# A minibinder against an archaeal phosphotransfer protein

The starting design is a 66-residue minibinder whose three helices and connecting loops lie against a largely helical surface of its target, a putative histidine-containing phosphotransfer protein from Archaea.

Target sequence: MTEGYEVSGNALDRSVLASLRELQDDGDPDIVAEVGGLFLEHSPQKIAAILKAVENGDAKELQTAAHSLKSSSAYVGAMRLSELSRELEIMGRSQVMDGAEEKAEKLNREYKQVMMELDAEIQRSN

Starting design: SNRPPEVYRDFRRRLDGVIENAPDFFPEDPEEKAALSPEEKAAYLQAELAWAREALRRVLEIARAQ

Predicted complex (target, then binder):
Amino acid sequence: MTEGYEVSGNALDRSVLASLRELQDDGDPDIVAEVGGLFLEHSPQKIAAILKAVENGDAKELQTAAHSLKSSSAYVGAMRLSELSRELEIMGRSQVMDGAEEKAEKLNREYKQVMMELDAEIQRSN
Amino acid sequence: SNRPPEVYRDFRRRLDGVIENAPDFFPEDPEEKAALSPEEKAAYLQAELAWAREALRRVLEIARAQ
Repeated sequence: MTEGYEVSGNALDRSVLASLRELQDDGDPDIVAEVGGLFLEHSPQKIAAILKAVENGDAKELQTAAHSLKSSSAYVGAMRLSELSRELEIMGRSQVMDGAEEKAEKLNREYKQVMMELDAEIQRSN
Repeated sequence: SNRPPEVYRDFRRRLDGVIENAPDFFPEDPEEKAALSPEEKAAYLQAELAWAREALRRVLEIARAQ
């Protein structure tokens, strides 16, 4: 596997963020900062739940937590995180857990990159 | 922002509801979901993003009206 996508530093899709900014008028709250802030507030619990579910072989909890993270990741433009979440959701729903640990490790690494880039986007909005 | 605190709290509550209650347009059947082509996945994702954008637009409109 080439490492190009892992070293790109592009965990956030700029077109998604730009579309959020297009909704905003002067005087509105900073929509990227607000959406991003709520994501950062809720996502640690979802990540922890996914990692714990995989560790415990809990397919039902994996399905539930991954479903939740998939949706919220897409809102901030974290499309790779969303796709990894969807893949884990499918594994939980189908109760086919082979490979779930490796995928959850990829998800956790991607999440850390998302956090860094989203923090930067929120600070840049100031 | 320069909005009253209660207006801002209502905005945050509505925004949080949108983010946490997004619909899942993918098929419910796990085998159908797992069998989706990349193009089909992209189409479902684009529909979910379009819904999200419209929901967020409405939250902003409500805040502006207050």

Binder helix 1 runs along target Glu34, Val35, Leu38 and His42. The central loop and helix 2 reach toward target Lys70, Arg86 and Arg93, while helix 3 passes target Met79 and Tyr75 on its way to Leu23, Asp25 and Asp28. All structures and binding effects here are computed, not measured. Each mutant is built on and compared with the working design, the best so far.

## The amino-terminal region and the end of helix 3

Arg3Ser is predicted to be neutral. Binder Arg3, in the amino-terminal loop, forms a salt bridge with target Asp28, whereas serine makes no lasting contact. The bridge apparently adds little on balance, and the starting design remains the working design.

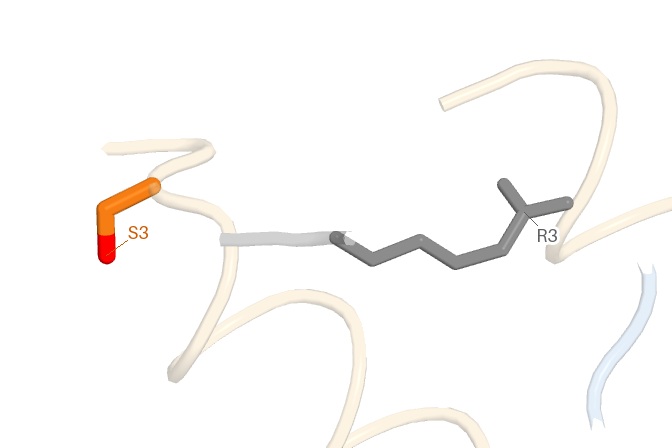
Arg3Ser, with the old binder overlaid on the new pose; close-ups show old side chains in gray, new ones in orange and target residues in blue, though none is near enough here. These views use one predicted model apiece and draw its polar contacts as dashes; the text goes by what most predictions agree on, which may be fewer bonds.

Leu60Lys is expected to reduce affinity sharply. In helix 3, Leu60 rests against target Leu23 and Asp28; with lysine, the model cannot place the binder reliably. A plausible reading is that the site needs a nonpolar side chain despite the nearby acid. Leucine stays.

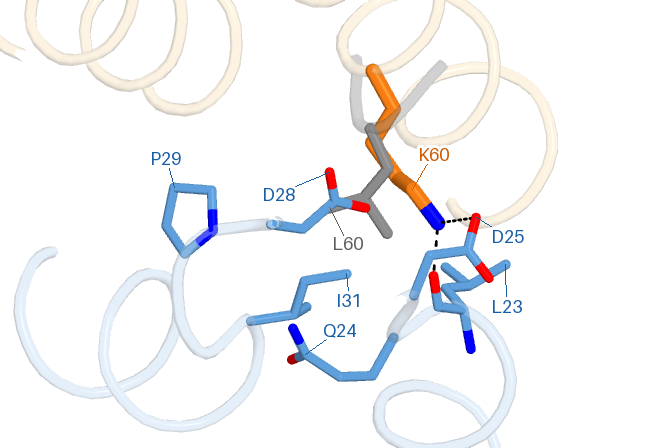
Leu60Lys beside target Leu23, Asp25, Asp28 and Ile31.

Predicted binding is about the same with Tyr8Arg, which is not kept. Tyr8 in helix 1 lies against target Glu34 and hydrogen-bonds to it. Arginine could in principle pair with that glutamate but finds no steady partner, and binder Arg3 also loses its bridge to target Asp28. These contacts seem dispensable.

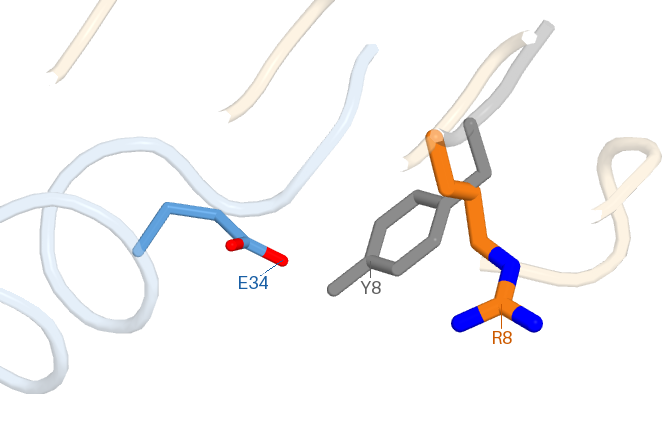
Tyr8Arg beside target Glu34.

Arg64His is predicted to weaken binding and is set aside. At the end of helix 3, Arg64 forms salt bridges with target Asp25 and Asp28 and a hydrogen bond to the backbone of target Leu23. Histidine only grazes Asp28, probably because it is shorter and mostly uncharged. A new contact between binder Leu49 and target Val16 does not make up the difference.

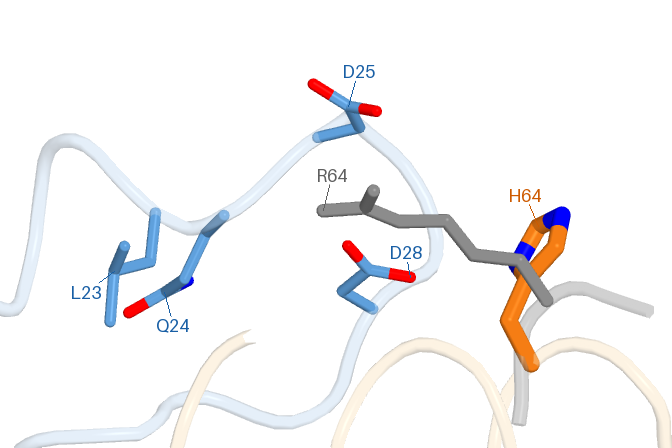
Arg64His with target Leu23, Gln24, Asp25 and Asp28.

## Helix 1, the central loop and helix 2

Gly17Glu leaves predicted affinity essentially unchanged. Neither residue at this helix 1 position holds a contact with the target, which may be why the added charge is tolerated. Binder Arg12 comes away from target Leu38 at no evident cost, and the working design keeps its glycine.

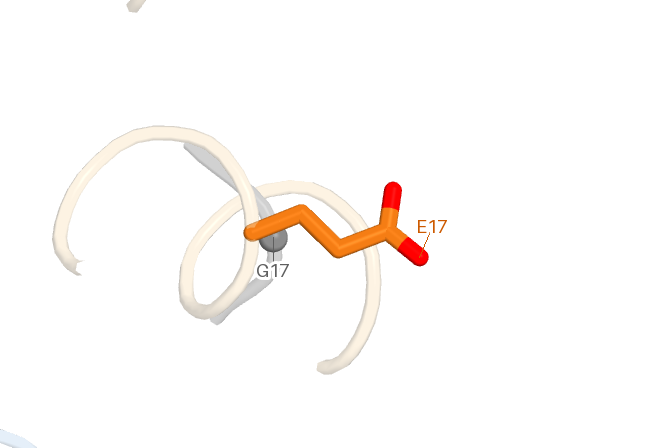
Gly17Glu, with no target residue close enough to draw.

The Asp24Gly mutant is less likely to bind, by the model. Asp24, in the central loop, pairs with target Lys70 while lying near the like-charged target Glu89; glycine engages neither. The salt bridge seems to outweigh any repulsion, although glycine may also loosen the loop. Aspartate is retained.

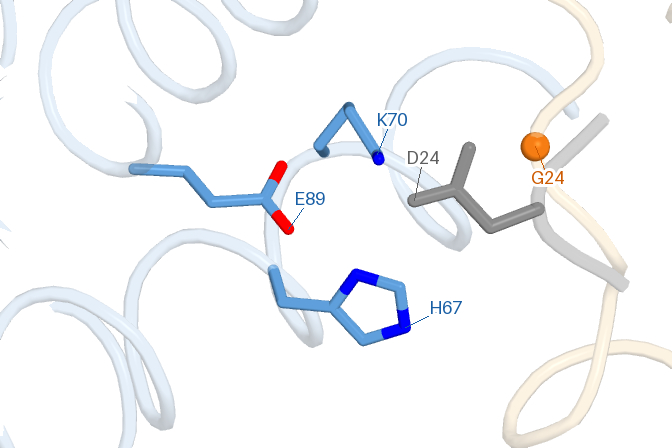
Asp24Gly with target His67, Lys70 and Glu89.

Ile19Trp is predicted to be strongly deleterious. From helix 1, Ile19 nestles among target Val35, Leu38, Ser72 and Tyr75. Tryptophan keeps these neighbours except Leu38, while binder Arg12 also loses Leu38 and Arg3 loses target Asp28. Binder Leu56 gains target Leu23. These scattered changes suggest that the bulky ring disturbs how the binder sits, and isoleucine stays.

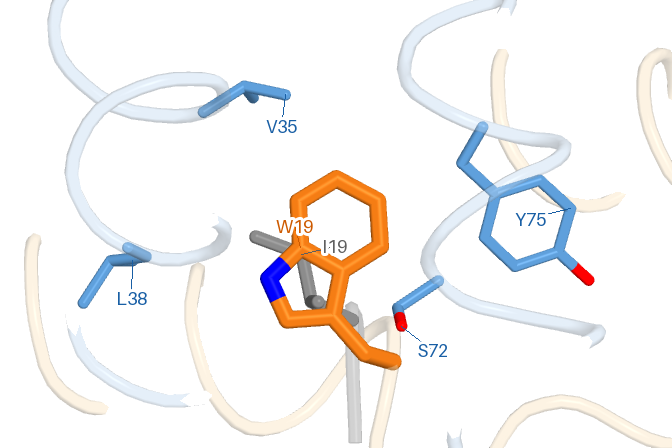
Ile19Trp among target Val35, Leu38, Ser72 and Tyr75.

Pro30Leu has no clear effect on predicted binding and is not adopted. Proline in helix 2 leans on target Arg93, whereas leucine just brushes target Arg86. Binder Lys33 and Arg64 lose packing against target Ile90 and Asp28, respectively, and binder Leu49 picks up target Val16. The proline contact does not appear essential.

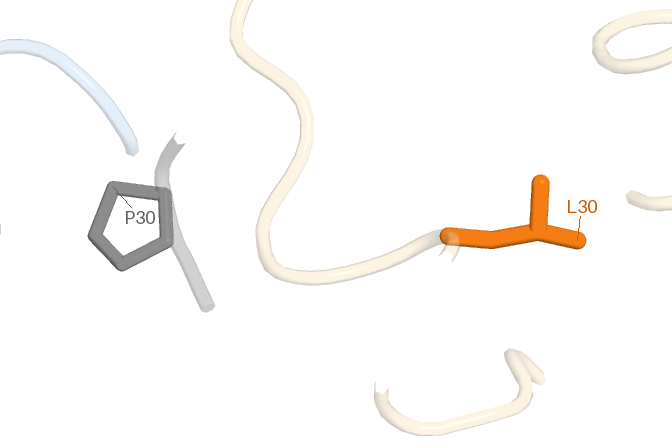
Pro30Leu, with the old binder overlaid on the new pose and no target residue in drawing range.

With Leu15Phe, predicted binding is much weaker. Leu15 in helix 1 fits against target Glu34, Val35 and Leu38, and the mutant yields no trustworthy arrangement of the complex. Both side chains are hydrophobic, so shape may be the issue, with a rigid ring unable to sit where branched leucine does. The mutation is dropped.

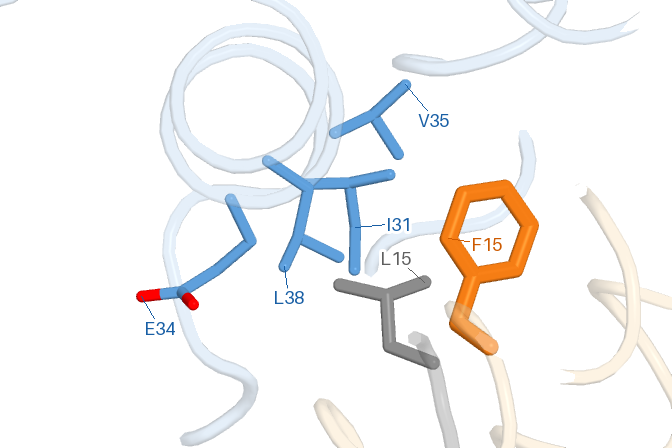
Leu15Phe with target Ile31, Glu34, Val35 and Leu38.

Together, Arg12Leu and Leu15Trp are expected to reduce affinity, and neither is kept. In helix 1, Arg12 bridges to target Glu34 and Glu41 and touches Leu38; leucine merely rests on Glu34. Trp15 keeps target Val35 but exchanges Glu34 and Leu38 for Tyr75. The hydrogen bonds from binder Tyr8 to target Glu34 and from binder Val18 to target Tyr75 also disappear. Lost charge pairing and altered packing may both contribute, but cannot be separated. The predicted penalty is smaller than for Leu15Phe, so bulk alone is an incomplete explanation.

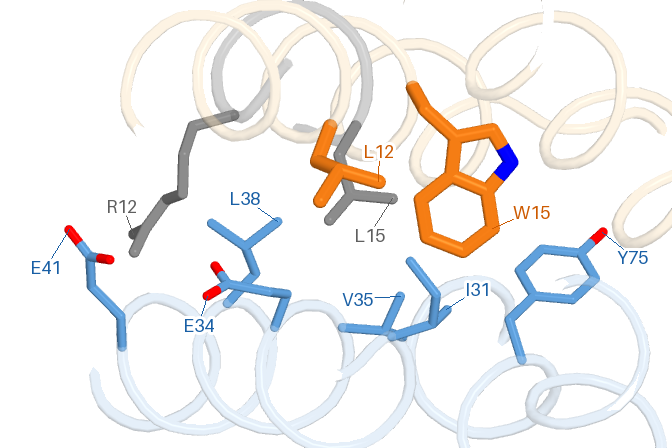
Arg12Leu and Leu15Trp with target Glu34, Val35, Leu38, Glu41 and Tyr75.

## Around target Pro29 and Glu34

Arg3Leu is predicted to strengthen binding, and this mutant becomes the working design. The binder's amino-terminal loop trades its salt bridge with target Asp28 for packing against target Pro29. Because serine removes the same bridge with no predicted effect, the gain probably comes from leucine meeting the nonpolar proline ring.

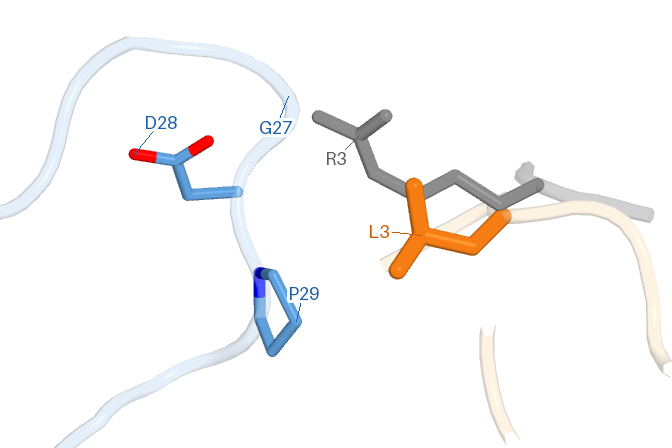
Arg3Leu beside target Gly27, Asp28 and Pro29.

Adding Leu15Arg makes the design far less likely to bind, by the model. In the working design, Leu15 contacts target Ile31, Glu34, Val35 and Leu38. Arginine forms a salt bridge with Glu34 but abandons the hydrophobic partners. Along helix 1, Arg12 loses its bridge to target Glu41, Asp16 its hydrogen bond to target His42, and Ile19 its contact with Val35. Charge pairing seems a poor substitute for a close nonpolar fit here, and leucine remains.

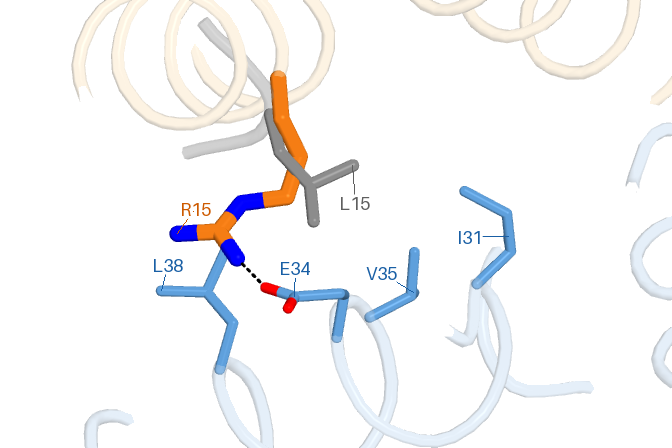
Leu15Arg with target Ile31, Glu34, Val35 and Leu38.

## The central loop and the body of helix 3

Phe26Glu is expected to enhance affinity greatly and is carried forward. In the central loop, Phe26 lies against target Arg86. Glutamate preserves that packing and adds a salt bridge, and its charge likely suits this basic patch better than an aromatic ring does. Elsewhere, binder Lys33 gains a backbone hydrogen bond with Arg86 and binder Glu48 pairs with target Lys70, which may also help.

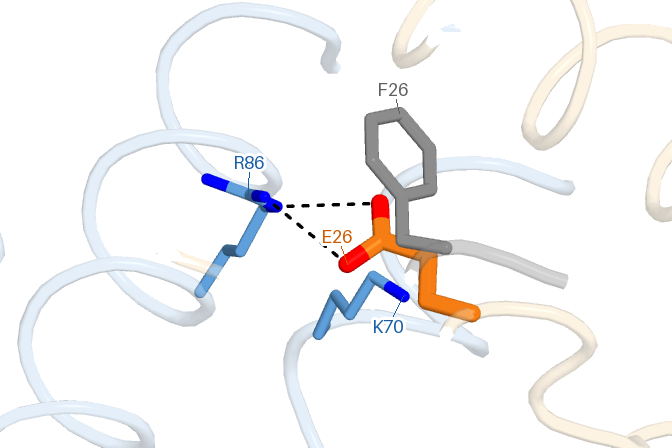
Phe26Glu with target Lys70 and Arg86.

The combination of Ala22Gly and Ala52Phe is predicted to be beneficial, and both enter the working design. Each alanine touches target Tyr75. Gly22, in the loop, keeps only a glancing contact, while Phe52 in helix 3 holds Tyr75 and extends to target Leu20 and Val35. Among other shifts, binder Asn2 gains a backbone hydrogen bond with target Gly27, and binder Phe11 loses target Ile31. The new ring may fill hydrophobic space that alanine leaves open, but neither mutation is tested alone, so the credit belongs to the pair.

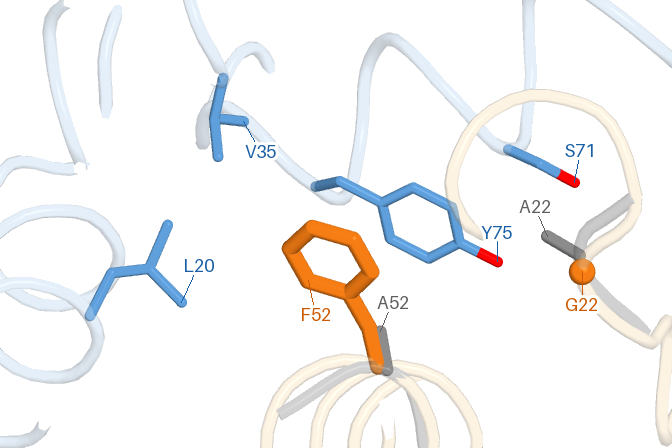
Ala22Gly and Ala52Phe with target Leu20, Val35, Ser71 and Tyr75.

Predicted binding is weaker with Glu26Leu, so glutamate stays. In the working design, this loop residue bridges to both target Lys70 and Arg86, while leucine scarcely reaches Arg86. Binder Lys33 loses its backbone hydrogen bond with Arg86, and binder Pro30 leaves target Ser94. With both phenylalanine and leucine ranking below glutamate, negative charge looks like the useful property.

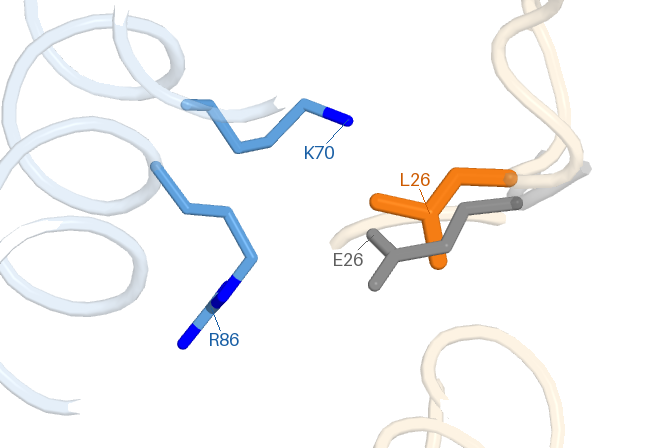
Glu26Leu with target Lys70 and Arg86.

Leu45Glu is expected to make little difference to affinity and is not carried forward. Either side chain at this helix 3 position rests on target Met79. The methylene groups of glutamate may supply enough of the contact that leucine makes.

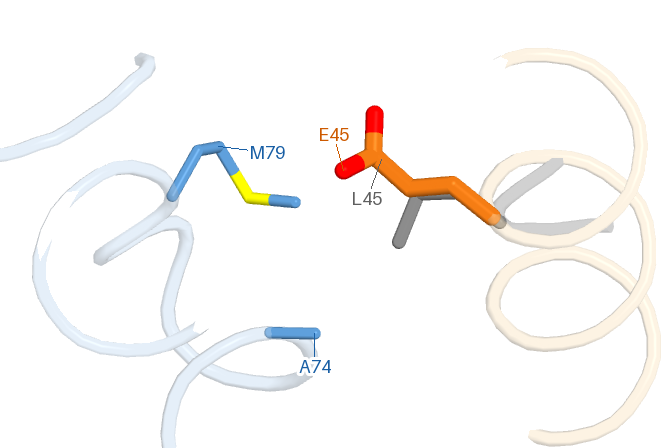
Leu45Glu beside target Ala74 and Met79.

## The whole interface

The best design of the series carries Arg3Leu, Ala22Gly, Phe26Glu and Ala52Phe. Its predicted binding is much stronger than that of the starting design, and its interface is modelled with confidence.

Final design: SNLPPEVYRDFRRRLDGVIENGPDFEPEDPEEKAALSPEEKAAYLQAELAWFREALRRVLEIARAQ

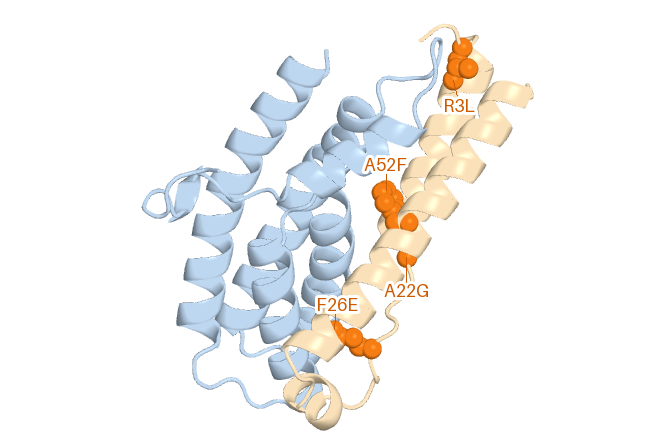
The final complex, with the target in pale blue, the binder in pale orange and side chains that differ from the start as orange spheres.

The predictions favor a closely fitted hydrophobic centre. On the binder, that means aliphatic Leu15 and Ile19 against target Val35 and Leu38, and Leu60 against target Leu23 and Ile31. They also favor an aromatic Phe52 reaching target Leu20, Val35 and Tyr75, at least when accompanied by binder Gly22, and a nonpolar Leu3 on target Pro29.

Around this centre, the model prefers complementary charges: acidic binder residues at 24 and 26 facing target Lys70 and Arg86, and arginine at 64 facing target Asp25 and Asp28. Binder Arg12 is reasonable to keep for target Glu34 and Glu41, though its own contribution is untested. Binder positions 8, 17, 30 and 45 each tolerate the one substitution tried. The predictions argue against aromatic rings at binder positions 15 and 19, positive charges at 15 and 60 even with a target acid nearby, and removal of the charged side chains at 24, 26 and 64.